Client: The target is the transcriptional regulator MraZ from an unclassified Elusimicrobiota bacterium: MLIGLYEYSIDLKGRLFIPAKFREGKNKTFIVTIGLDKCLYVYPFEKWYKLEERLENLPFKDKTEERAFKRILLSGATEVKADFQGRILLPNNLRQYAILKNNVVIIGVSNRIEIWSKDLWDKYNKSTKPLFTKHASSLEI
The starting nanobody, numbered sequentially, is: DVQLQASGGGSVQAGGSLRLSCVASQNISIFHWLGWYRQVPGSQRERVALIYQTTPKYAGSVEGRFTISRDNAKNSIYLQMNNLKPEDSAVYYCRAKNEDSYWGQGTQVTVSS

The two are predicted to dock like this:
Amino acid sequence: MLIGLYEYSIDLKGRLFIPAKFREGKNKTFIVTIGLDKCLYVYPFEKWYKLEERLENLPFKDKTEERAFKRILLSGATEVKADFQGRILLPNNLRQYAILKNNVVIIGVSNRIEIWSKDLWDKYNKSTKPLFTKHASSLEI
Amino acid sequence: DVQLQASGGGSVQAGGSLRLSCVASQNISIFHWLGWYRQVPGSQRERVALIYQTTPKYAGSVEGRFTISRDNAKNSIYLQMNNLKPEDSAVYYCRAKNEDSYWGQGTQVTVSS
């Protein structure tokens, strides 16, 4: 289960360290795609493989909806491999989509990693904290 | 419309080898997933070997014995099957997938003890 928050920098070439906790075992392969909130979703290959399997069994209401969803998820997806130092190279188009600058936040979200610009993460956190407090109270956590 | 033509099946004794081929009517580079599945009568079709771009993934029962590969210039997907066992007997189907999914017609593999 992928959890935690890390603050890192992107270098001039677009390389970014993946936390060692997210690089378990011999897996060097990650799939990077667009996220819903102007962030990037990063899947270790094993999680990407299982996601594809779940999508096979997911009921869509109609063919148009299914095709549109899969196009968004798959068309932006790129295979990247971590180098010896544990860095991945983020393609320029994905960095532009997520408005990535020097400072990034990397979080684990159970089955995926998310990469956020620091600025957008701080805005998101500030705007959504009241929602967390509300739901945490009702869930008694 | 994409057509996939599978071939290379046959009968072989346990411990033998076979190489399956699958030729696509279109450039296979447009597909996100390429792979091989197999089906025994009365069972669901199961994943045998998949490849996403350059990264393969194998079912545990075939890992170390089977190798998936692709040749974009020939629009072809291959499955090298070594050290075959009777439980590998099945109809093998190739699959090519993007937002749509396309299947080959299948090729029979029979492994006798």
Where does it sit?

Consultant: On a mostly helical face. Target F45, W48 and Y49 form an aromatic patch, bordered by acidic E46, E52, E53 and E56, basic R67, K70 and R71, and strands carrying T29, E79 and K81. All structures and outcomes here are computed, not measured.

Client: Take T54N in CDR2. The threonine hydrogen-bonds to target E79 and K81.

Consultant: It comes out far behind the start in the prediction, with no reliable pose. Asparagine is also polar, so threonine's particular geometry probably matters.

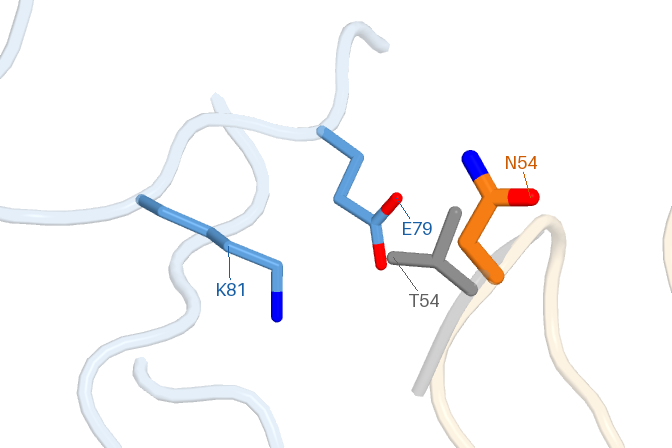
T54N beside target E79 and K81, with the old side chain gray, the new one orange and target residues blue. These views use one predicted model apiece and draw its polar contacts as dashes; only those that persist from model to model count as bonds in the text.

Client: L50Y+K97R? L50 rests on target Y49, and K97 in CDR3 forms salt bridges with target E52 and E56.

Consultant: The prediction puts this far behind, without a dependable placement. The charge is kept, but both side chains grow, and either could crowd the interface.

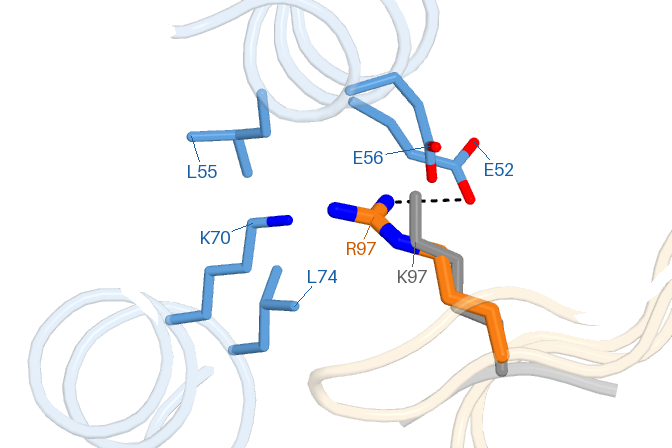
K97R with target E52, L55, E56, K70 and L74.

Client: What about N98E, where the asparagine only grazes target L74?

Consultant: It comes out behind in the prediction, and the pose is uncertain. So faint a contact doesn't explain that.

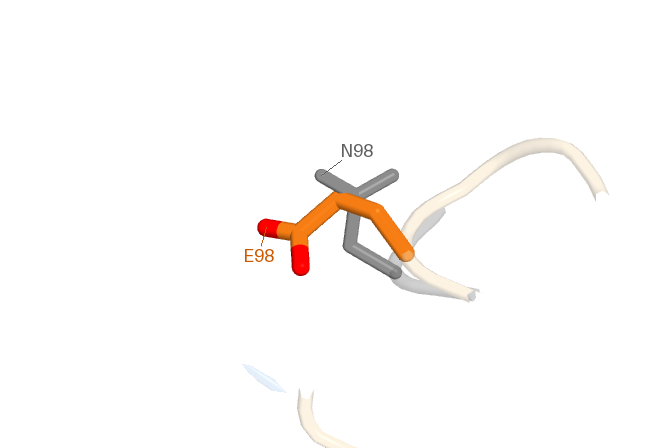
N98E, with no target residue close enough to draw.

Client: In Y52W+R95Y, the binder's Y52 lies against target I31, F45 and W48, while R95 pairs with target E56.

Consultant: This design falls behind in the prediction, with no trustworthy pose. The larger ring or the missing charge could be responsible.

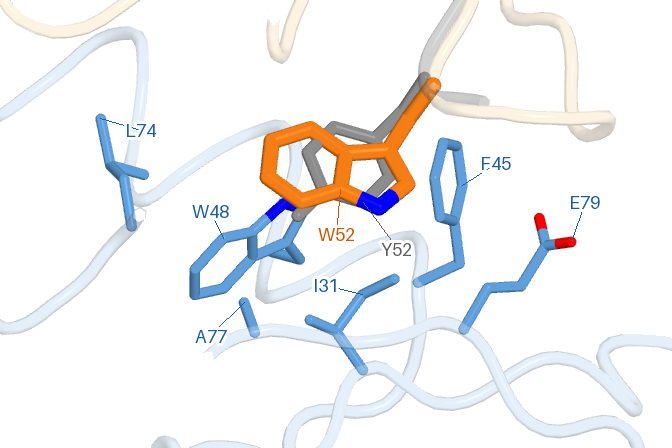
Y52W with target I31, F45, W48, L74, A77 and E79.

Client: And W33T? This CDR1 tryptophan covers target F45, W48, Y49 and E52.

Consultant: Behind in the prediction, with no convincing placement. Threonine is probably too short to reach the aromatic patch.

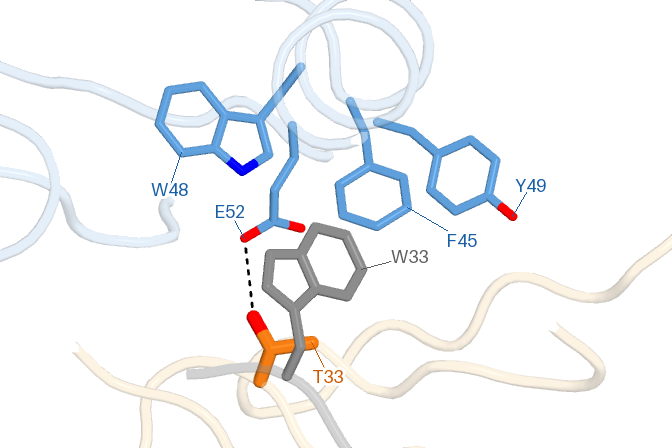
W33T with target F45, W48, Y49 and E52.

Client: P56I changes a CDR2 proline that just brushes target F45.

Consultant: It comes out far ahead in the prediction and becomes the template for further mutations. The isoleucine makes no lasting target contact, but the binder shifts around it. Framework Y37 gains a hydrogen bond to target Y49, and L50 reaches target F45. Binder R47 leaves target E53 and pairs with E46, while binder K57 releases E46 and Y49. Removing proline's backbone constraint may let the loop settle better.

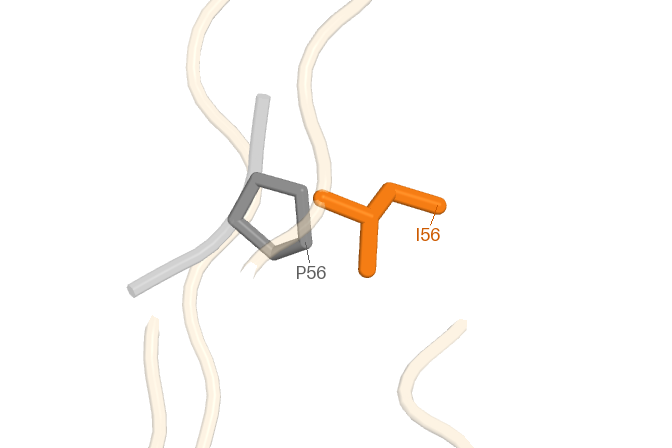
P56I, with no target residue near enough to show.

Client: How does Q53L fare? The glutamine leans on target E79.

Consultant: It moves ahead in the prediction and is the new template. Leucine keeps that contact, while binder Y52 trades target I31 for E52, and binder D100 no longer sits near the like-charged target E66. The benefit may come from these adjustments.

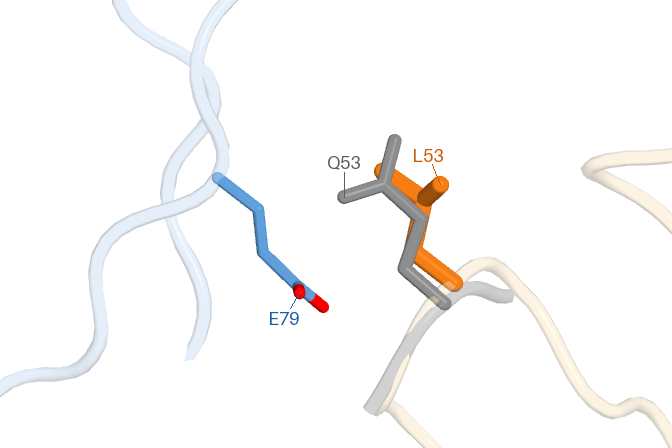
Q53L beside target E79.

Client: Consider W33M+S101N. W33 now touches target Y49, E52 and E53, and S101 in CDR3 hardly meets target E56.

Consultant: The pair comes out ahead in the prediction, so both join the template. M33 keeps only Y49, N101 settles against E56, and binder E99 loses its hold on target K70. Flexible methionine may fit more easily, or asparagine's reach may help; neither can be credited alone.

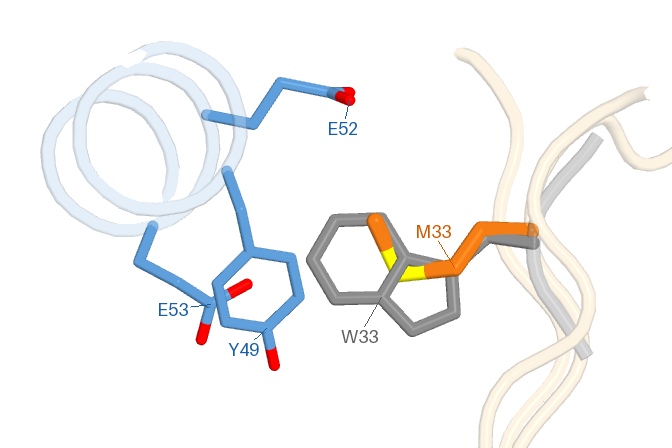
W33M with target Y49, E52 and E53.

Client: R95H? In this template, the arginine forms a salt bridge with target E53.

Consultant: That lands behind in the prediction. Histidine holds no stable contact, although binder E99 regains target K70 and N101 switches to hydrogen-bonding target E56. Short and mostly neutral, histidine probably cannot replace arginine facing this acidic helix.

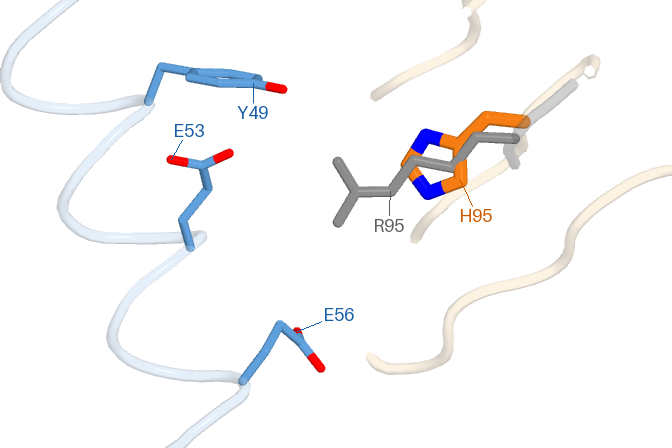
R95H with target Y49, E53 and E56.

Client: What of E99D+N101A? E99 lies along target R67 and R71, pairing with the latter, and N101 rests on target E56.

Consultant: The prediction places it behind the template. D99 keeps the salt bridge but loses R67, and A101 scarcely reaches E56. Either shortening could cost useful packing.

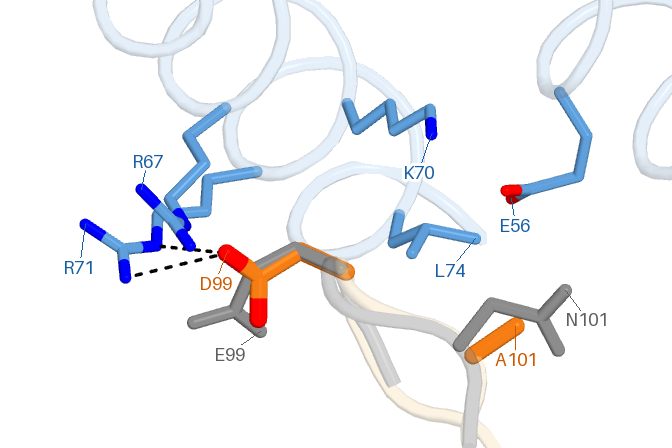
E99D+N101A with target E56, R67, K70, R71 and L74.

Client: T55V replaces a CDR2 threonine that hydrogen-bonds to target T29 and E79.

Consultant: It comes out behind in the prediction. Valine touches target T29 and F45, but those hydrogen bonds vanish, as does binder T54's backbone bond to target K81. Valine has nearly threonine's shape, which points to the hydroxyl.

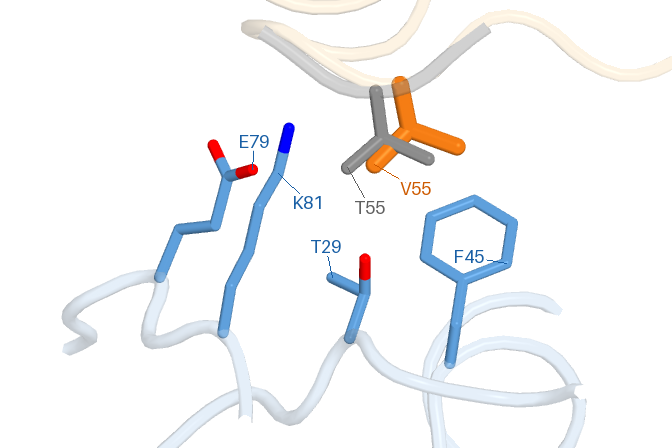
T55V with target T29, F45, E79 and K81.

Client: And E99Y, at the glutamate that meets target R67 and R71?

Consultant: It comes out level in the prediction, so the template keeps E99. Tyrosine lies against target K70 and R71, with a backbone hydrogen bond to K70. These contacts apparently offset the lost salt bridge.

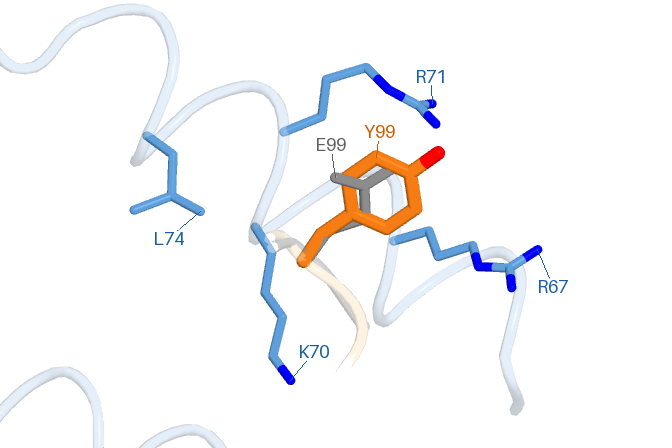
E99Y with target R67, K70, R71 and L74.

Client: Y52F+L53P? Binder Y52 now nestles against target F45, W48 and E52, hydrogen-bonding to the latter two, and L53 touches target E79.

Consultant: This drops far behind in the prediction, with no reliable pose. Phenylalanine lacks the hydroxyl, and proline could distort the loop; either might be the cause.

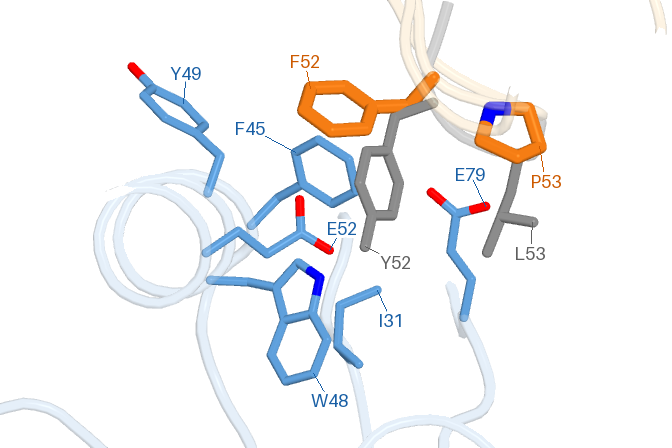
Y52F+L53P with target I31, F45, W48, Y49, E52 and E79.

Client: What happens with M33Y, where methionine rests on target Y49?

Consultant: It ends up behind in the prediction. Tyrosine keeps that contact and hydrogen-bonds to target Y49 and E53, and binder K97 also pairs with E53, but binder H32 loses its packing on target E52. The rigid ring may displace its neighbor, though the contacts don't clearly explain the result.

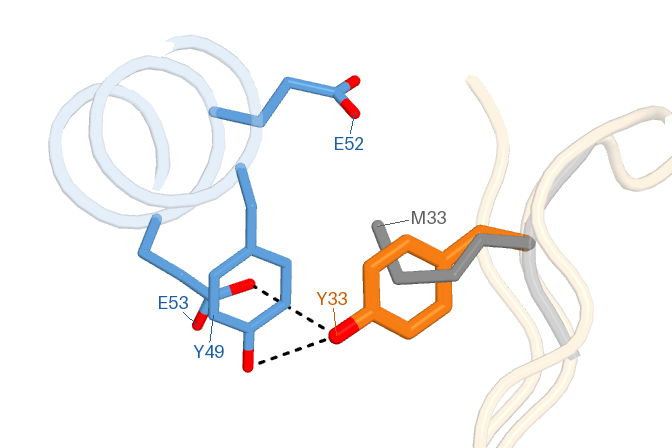
M33Y with target Y49, E52 and E53.

Client: Y52D puts aspartate in place of the ring that meets target F45, W48 and E52.

Consultant: It comes out far behind in the prediction, and no dependable pose emerges. It probably forfeits aromatic packing, while bringing negative charge near target E52.

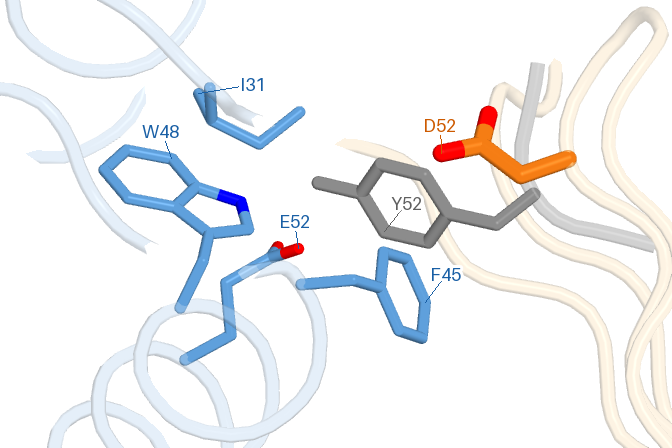
Y52D laid onto the template's pose, with target I31, F45, W48 and E52.

Client: How about T55Y, at the threonine bonded to target T29 and E79?

Consultant: The prediction has it behind. Like valine, tyrosine contacts target T29 and F45 without the hydrogen bonds. Binder T54 loses its backbone bond to target K81, and K57 leaves target F45. The hydroxyl apparently needs to sit close to the backbone.

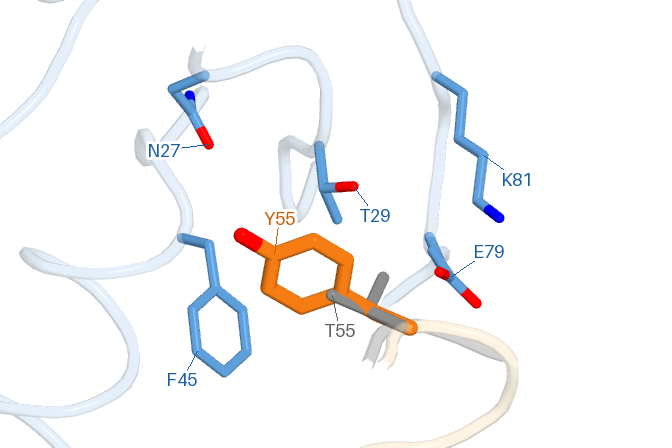
T55Y with target N27, T29, F45, E79 and K81.

Client: And Y52N, a neutral replacement for the tyrosine against target F45, W48 and E52?

Consultant: It also comes out far behind in the prediction, with an uncertain pose. Since both aspartate and asparagine fare poorly, losing the tyrosine likely matters more than adding charge.

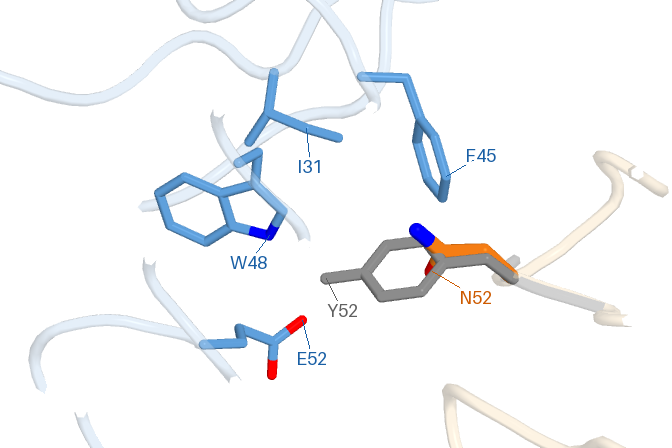
Y52N laid onto the template's pose, with target I31, F45, W48 and E52.

Client: Which design is best overall?

Consultant: W33M+Q53L+P56I+S101N, which comes out far ahead of the start in the prediction and has a confidently modelled interface: DVQLQASGGGSVQAGGSLRLSCVASQNISIFHMLGWYRQVPGSQRERVALIYLTTIKYAGSVEGRFTISRDNAKNSIYLQMNNLKPEDSAVYYCRAKNEDNYWGQGTQVTVSS

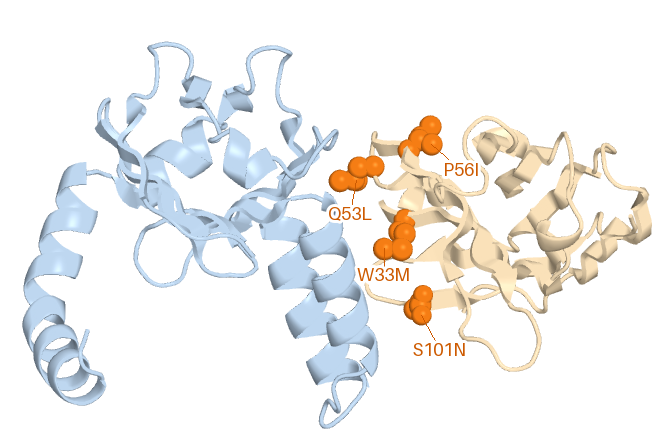
The final complex, target pale blue and binder pale orange, with side chains that differ from the start as orange spheres.

Client: So what does this target want from a binder?

Consultant: The predictions favor a CDR2 with tyrosine at 52 against target F45 and W48, and threonines at 54 and 55 hydrogen-bonding to target T29, E79 and K81. They prefer leucine to glutamine at 53, and isoleucine to proline at 56, although that side chain makes no steady contact.

Binder M33, Y37, R47 and L50 gather around target Y49, and H32 meets target E52. The target's acidic residues are matched by binder R47, R95 and K97, with N101 resting on target E56. Target R67 and R71 meet binder D100 and E99, though tyrosine serves about as well at 99.

The predictions argue against small polar residues at 52, disturbing either CDR2 threonine, threonine or tyrosine at 33, histidine at 95 and glutamate at 98.